Scientist: The target is a thioesterase from Hyphomonadaceae, possibly one domain of it: MASKVTVSELNSFFSEAFPGEGTRPEIVDLEEGMARVRLGYSDRFLRPGGVISGPTQMSLADTATYAAIFTLEGITPYAVTSNLNMNFLNACKAGTVYATAKILKAGKRLIVAEVDIREESMTEPASHAIVTYALPSKPKT

The starting minibinder is: SRLEERFQFGGNINVTADAEFSEDGARKSITLTDENGDSLDVDIFFSYEDEDFTGFSAFQSDDPDWLAFIESQAQRIYAAYKYLNK

In silico complex, binder last:
């Protein structure tokens, strides 16, 4: 099954749309209804005890879902998070973190995904999310 | 427990967000809630005329990670604006 966007197209979109500094998520794999993103390690993501912070994991889960939606819809930047439910299961080891988002249901107005978040060496997830996006109508004039 | 402390040792955070895109700007309201009912509310406003954020409601954390998460939510509003005005 083919994604409506390529890895290169989406990374270019992110680079142009979110031109901030520092380490940013990178799209590393796409399939229809699936995106895998990678966040390289940075000391600024660490909490005391040598673990990757929860807010960092939440941002990555949201970004992975955003990317997964584009595989079905094409680039649709006005798709917005409506709900994100995070379960923190295991301490996320310091290192490169992956988030894999899989679309569970793509409705007309709501799209629901699940996301697995883990550091690259972990054999169990650090966290898991259910993320719901809304596809609002184009603003009216 | 404190929201920031729960991220290290298990727990649940629920984020509810509501966004509105109009002719003049975009608004997004975010509530983060843990299992104990401790919550954090953030409101993000973006003005199309100024092409800038005109205010955040009271966000009381100096934690760079929380700031990064809130900024990621703001960036989605900005990306939507840029796309709609191509």
């Amino acid at each position: 099954m083919a994604s409506k966007v390529t890895v290169s197209e989406l990374n270019s979109f992110f680079s142009e749309a979110f031109p901030g500094e520092g380490t940013r998520p990178e799209i590393v794999d796409l399939e229809e209804g699936m995106a895998r993103v990678r966040l390289g390690y940075s000391d600024r993501f660490l909490r005391p005890g040598g673990v990757i912070s929860g807010p960092t994991q939440m941002s990555l889960a949201d970004t992975a879902t955003y990317a997964a939606i584009f595989t079905l819809e094409g680039i649709t930047p006005y798709a917005v998070t409506s709900n994100l439910n995070m379960n923190f299961l295991n301490a996320c080891k310091a290192g490169t973190v992956y988030a894999t988002a899989k679309i569970l249901k793509a409705g007309k107005r709501l799209i629901v995904a699940e996301v697995d978040i883990r550091e690259e060496s972990m054999t169990e997830p650090a966290s898991h999310a259910i993320v719901t996006y809304a596809l609002p109508s184009k603003p009216k004039t | 427990s404190r929201l920031e402390e729960r991220f290290q040792f298990g727990g649940n955070i629920n984020v509810t967000a509501d966004a509105e895109f109009s002719e003049d700007g975009a608004r997004k309201s975010i509530t983060l809630t843990d299992e104990n009912g401790d919550s954090l509310d953030v409101d993000i406003f973006f003005s199309y005329e100024d092409e800038d954020f005109t205010g955040f409601s009271a966000f009381q954390s100096d934690d760079p990670d929380w700031l990064a998460f809130i900024e990621s939510q703001a960036q989605r509003i900005y990306a939507a604006y840029k796309y709609l005005n191509k």

Where does it sit?

Colleague: Its first strand pairs with the target strand from S82 to F88, while its helix lies across target P55, M58, D62 and F18. Every structure and outcome here is a computed view of the interface, with no lab measurement behind it.

Scientist: What does the binder trial N12D+D63E+R76Y+A79K do?

Colleague: It comes out behind in the prediction. On the strand, D12 keeps only the hydrogen bond to target N87. The salt bridges from position 63 to target R47 and from 76 to target D62 disappear, which may outweigh the new helix packing by Y76 and K79.

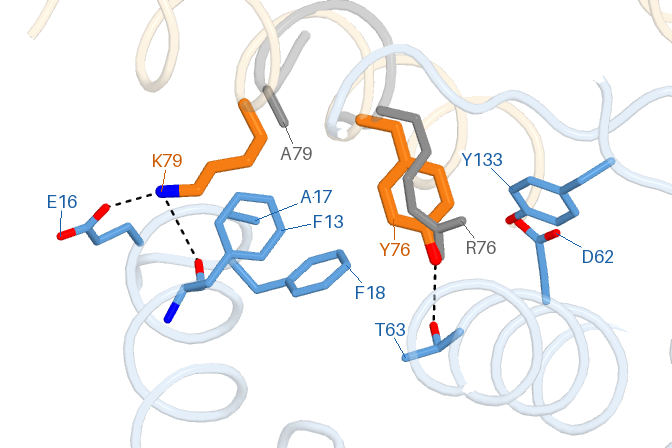
R76Y and A79K near target F13, A17, F18 and D62, with old side chains gray, new ones orange and target residues blue. Here and below, any dashes link polar atoms that lie close in one sampled model; the text follows the consensus of the predictions, so the two can differ.

Scientist: And Q8K+I13Y+K28F+Y83D?

Colleague: This falls far behind, with no reliable predicted placement. Binder I13 normally nestles against target M58 and F88. Tyrosine may be too bulky there, but any of the replacements could be responsible.

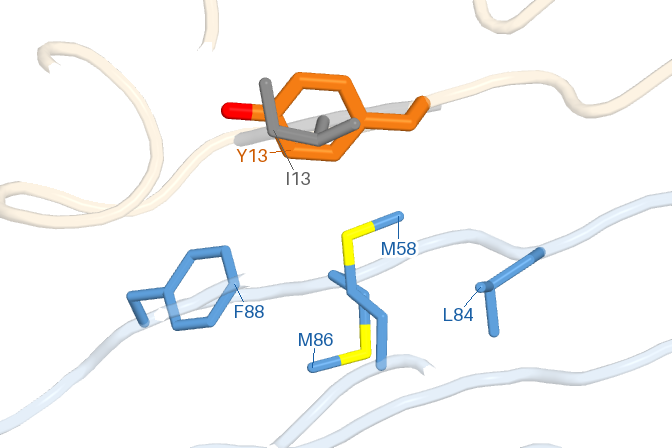
I13Y beside target M58, M86 and F88.

Scientist: What about V15L+F69Y?

Colleague: The prediction is about level. L15 keeps the strand's backbone bonds but stops packing against target L84. In the helix, Y69 covers target M58 and S59 as phenylalanine did. The start remains the working design.

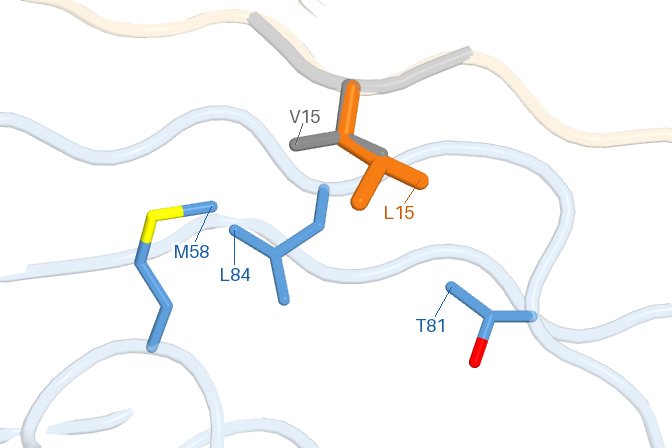
V15L near target M58, T81 and L84.

Scientist: How does F7M+A17H+F69L+R76A fare?

Colleague: It is expected to hurt. M7 and L69 preserve their packing, and H17 adds contact with target T81. Alanine at 76 cannot reproduce arginine's bonds to target D62 and T63, a plausible cause.

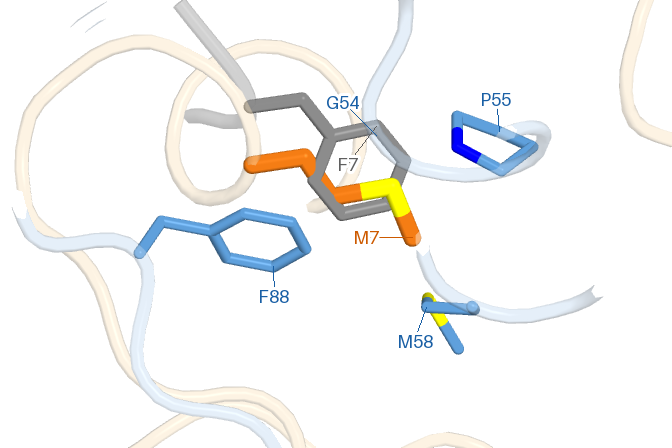
F7M beside target G54, P55, M58 and F88.

Scientist: And F7I+W66F?

Colleague: Little changes in the prediction. Both smaller side chains, in the loop and helix respectively, lose target M58, and F66 only grazes target P55. That packing seems dispensable here.

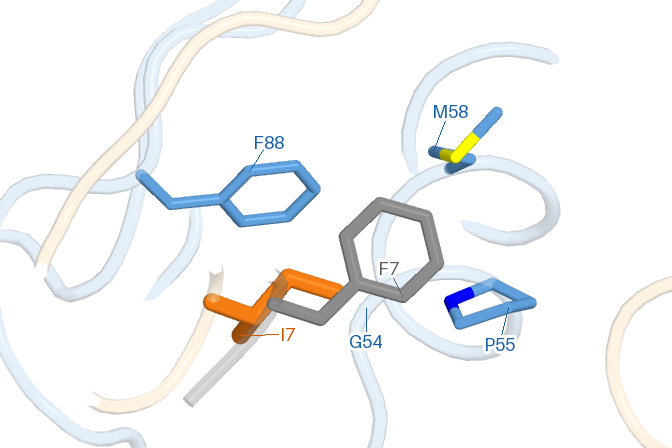
F7I beside target G54, P55, M58 and F88.

Scientist: What happens with E4D+F7L+R76F+Y78H?

Colleague: It is predicted to be a draw. F76 trades arginine's polar bonds for packing across target F18, D62, T63 and Y66. In the loop, L7 retains only target F88, while D4 gains a salt bridge to target R47, so gains may offset losses.

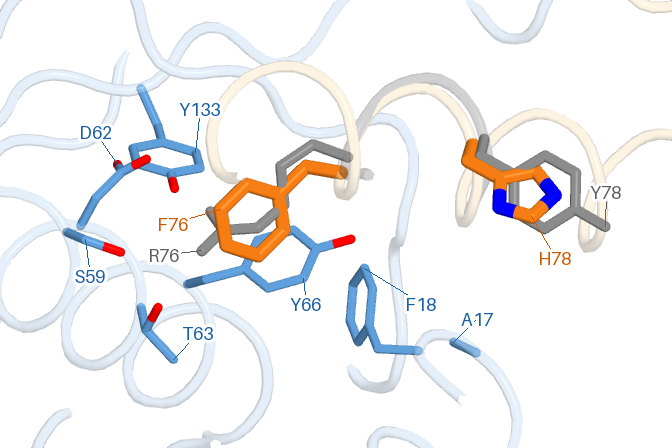
R76F and Y78H near target A17, F18, D62 and Y66.

Scientist: And Y83E+L84D, at the helix's end?

Colleague: Neither help nor harm is expected. E83 still touches target P77. D84 gives up target P139 but hydrogen-bonds to target Y78, suggesting that this edge accommodates acids.

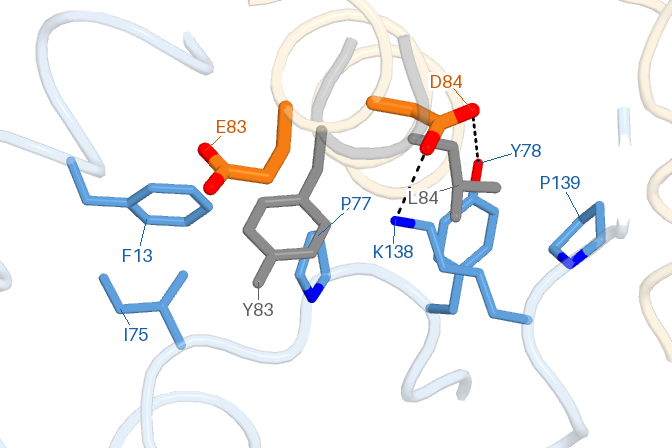
L84D and Y83E near target P77, Y78 and P139.

Scientist: What does N12S+N36D+R76L do?

Colleague: It roughly ties in the prediction. S12 loses asparagine's hydrogen bonds to the target strand, and D36 makes no lasting contact. L76 drops the salt bridge but packs against target F14, F18 and Y66, aromatic rings that suit a greasy side chain.

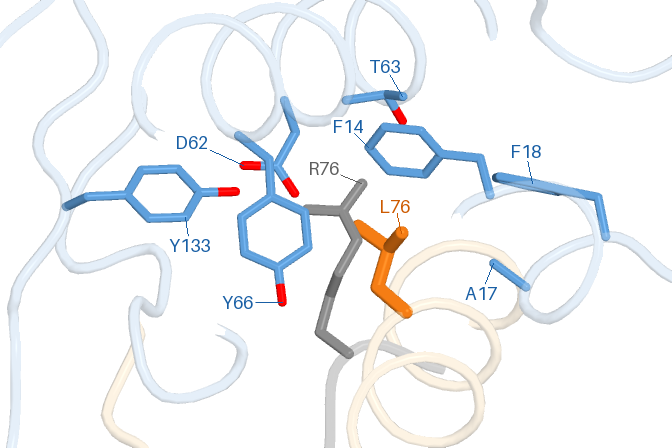
R76L among target F14, F18, D62 and Y66.

Scientist: And F7E+Y83L?

Colleague: The predicted standing holds. E7 leaves phenylalanine's hydrophobic patch for a salt bridge with target R47, so this loop apparently has alternative ways to engage. L83 keeps target P77 and adds target F13.

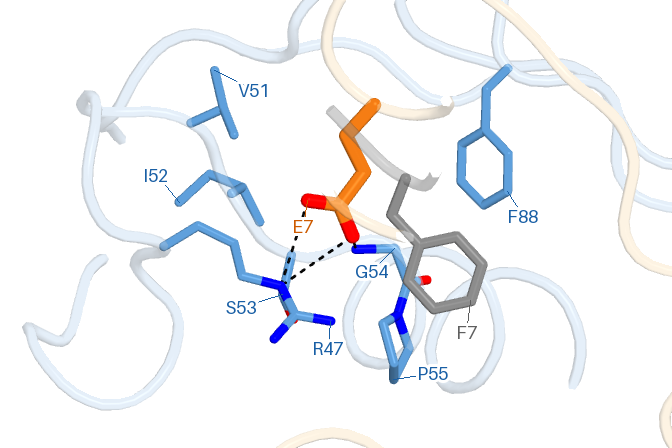
F7E near target R47, S53, G54 and F88.

Scientist: How about I13L+V15D+A17N+A80I?

Colleague: It comes out far behind, and the prediction cannot place it with confidence. All but A80I alter the pairing strand. Aspartate favors strands less than valine and would put a charge beside target L84, though that explanation is untested.

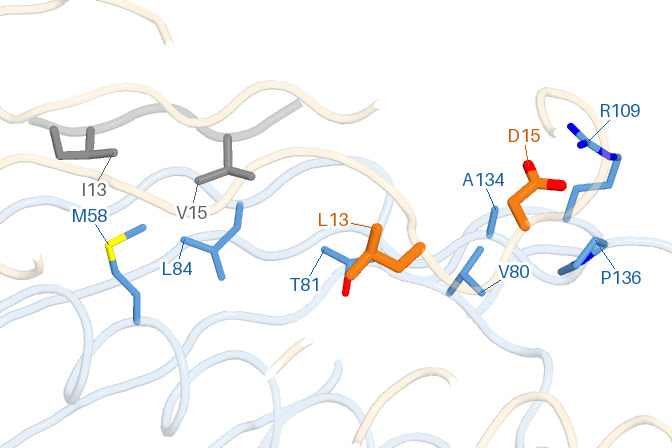
I13L and V15D, overlaid on the earlier design's pose, near target M58, T81 and L84.

Scientist: And I13V+W66F+Q75E?

Colleague: No real shift is predicted. V13, branched like isoleucine, keeps both the backbone pairing and the packing on target M58 and F88. F66 again loses target M58, while E75 still rests on target F18. The start is still the working design.

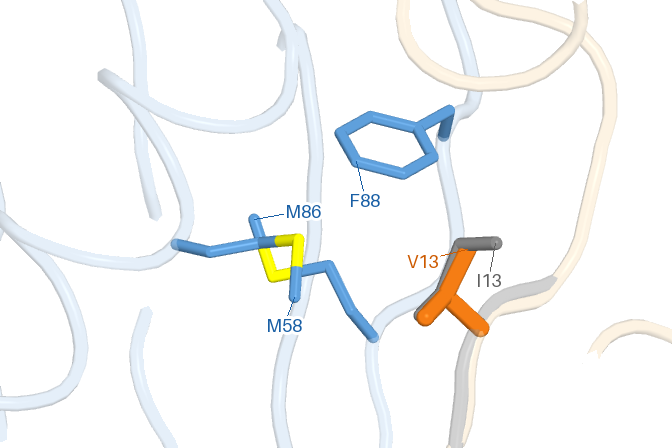
I13V beside target M58, M86 and F88.

Scientist: What about S72H+R76K+K86R?

Colleague: This comes out ahead in the prediction and becomes the working design. Serine at 72 hardly reached the target, whereas histidine packs on target S59 and hydrogen-bonds to D62. K76 keeps the D62 salt bridge and Y66 packing, adds F18, and exchanges the bond to T63 for bonds to target T81 and Y133. R86 makes no lasting contact, so the richer network around D62 probably explains the gain.

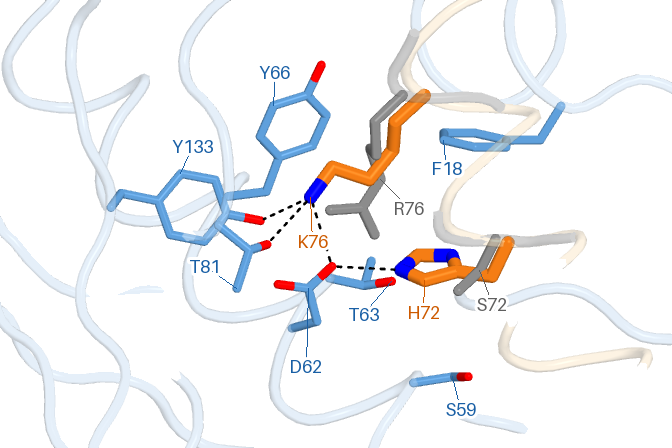
R76K and S72H near target S59, D62, T81 and Y133.

Scientist: And F69M+K76I+Y83H on that design?

Colleague: Expect it to hurt. I76 still packs on target F18 and Y66 but cannot make lysine's salt bridge or hydrogen bonds. M69 also loses target S59, while H83 keeps tyrosine's contacts. The missing polar network is a likely cost.

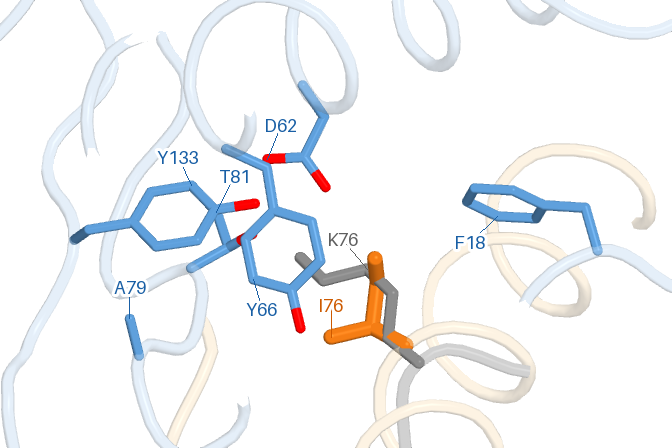
K76I near target F18, D62, Y66 and Y133.

Scientist: What does K28S+A68V do?

Colleague: It is expected to help, and both replacements enter the working design. In the helix, valine reaches target P55, a nonpolar surface that alanine did not engage. On the second strand, S28 loses only a glancing touch with target T81. The new packing seems the likelier contributor.

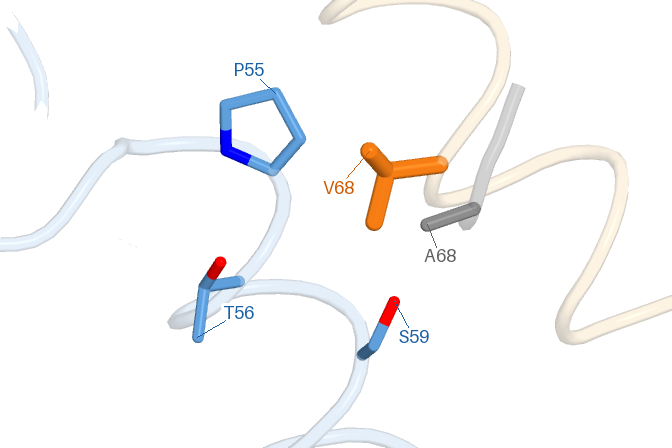
A68V beside target P55, T56 and S59.

Scientist: And A19I+Y83K?

Colleague: The prediction puts it far behind. On the strand, I19 still packs on target V80. K83 keeps target P77 but loses I75, and binder K76 loses target Y66. These modest changes do not explain so large a drop.

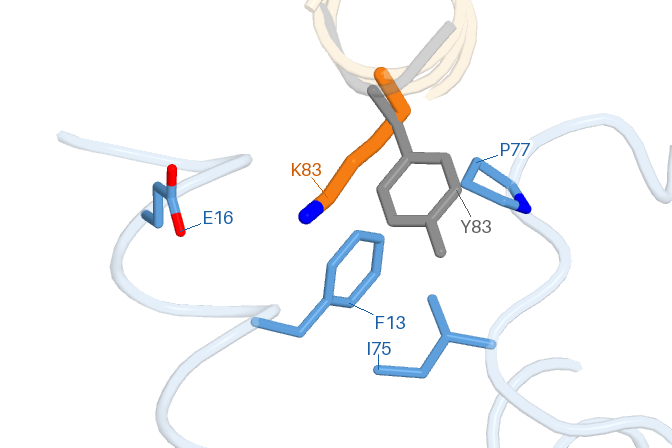
Y83K near target F13, E16, I75 and P77.

Scientist: How does E4R+R6M+F21Y+F69Y fare?

Colleague: It moves ahead in the prediction, giving a new working design. On the first strand, Y21 keeps phenylalanine's packing, adds target P136 and hydrogen-bonds to the backbone of target Y78, a bond phenylalanine's ring cannot make. Binder Y48 and Y81 also reach target T141. These gains may outweigh R4 losing the salt bridge to target R47 and Y69 losing target S59. M6 has no lasting contact.

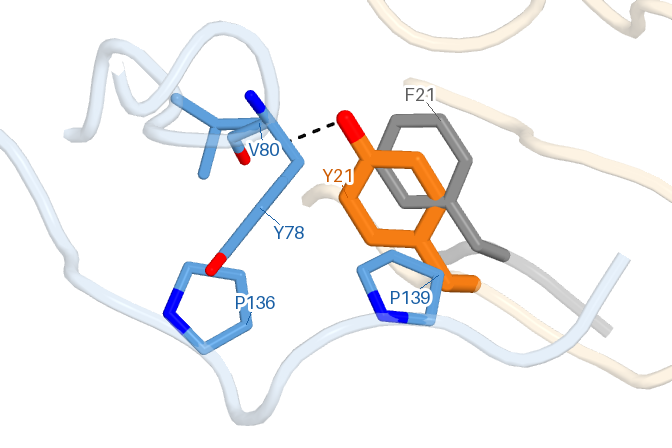
F21Y among target Y78, V80, P136 and P139.

Scientist: And Q8P+Y69F?

Colleague: They are predicted to make little difference, so neither is kept. P8 shifts the loop's contact from target R47 to V51, and F69 regains target S59. The hydroxyl at 69 appears unimportant.

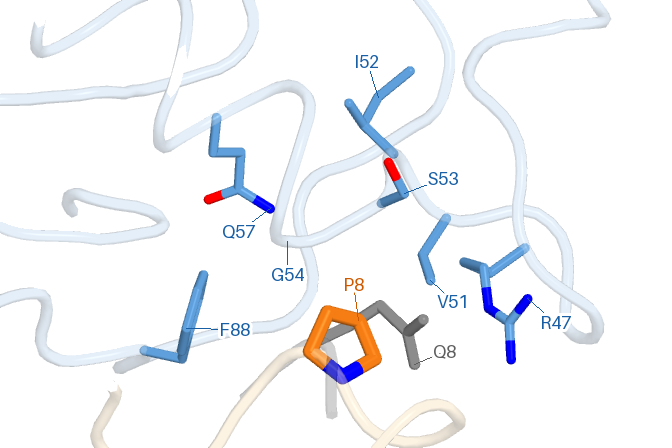
Q8P near target R47, V51 and S53.

Scientist: What about V68F+H72A?

Colleague: The pair comes out behind in the prediction. The larger F68 leaves target P55 for R44, and A72 loses histidine's packing and bond to target D62. Binder Y21 also loses its bond to target Y78. Any of these losses could matter.

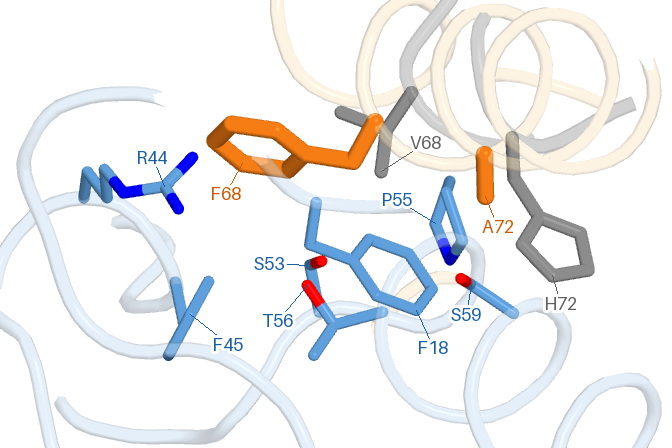
V68F and H72A near target R44, P55 and S59.

Scientist: Which design is best overall?

Colleague: The working design carrying E4R+R6M+F21Y+K28S+A68V+F69Y+S72H+R76K+K86R. It has a confidently predicted interface and comes out far ahead of the start: SRLREMFQFGGNINVTADAEYSEDGARSSITLTDENGDSLDVDIFFSYEDEDFTGFSAFQSDDPDWLVYIEHQAQKIYAAYKYLNR

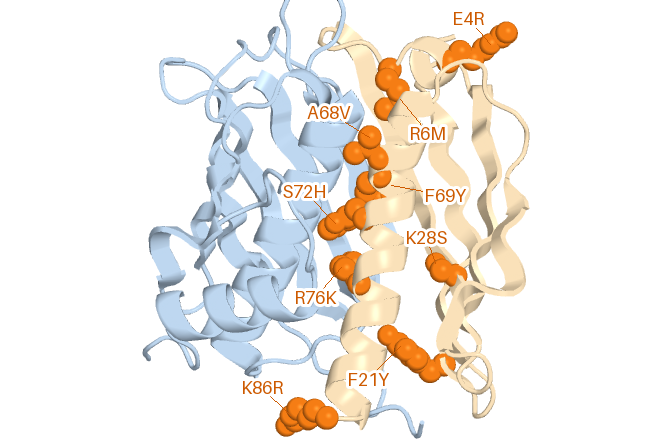
The final complex, with the target pale blue, the binder pale orange and side chains that differ from the start as orange spheres.

Scientist: So what does this target want from a binder?

Colleague: The predictions favor a strand paired along target S82 to F88, with compact hydrophobic side chains at binder 13 and 15, and tyrosine at 21 reaching target Y78. On the helix, they favor valine at 68 against target P55, an aromatic ring at 69 over M58, and histidine at 72 with lysine at 76 around D62. Binder 7 and 66 appear more forgiving.

They argue against stripping the polar contacts from 72 and 76, although some hydrophobic replacements of the original R76 were tolerated. Bulk at 13, charge at 15 and the A19I+Y83K pair also look risky. Since replacements always came in groups, each single-position preference remains an inference.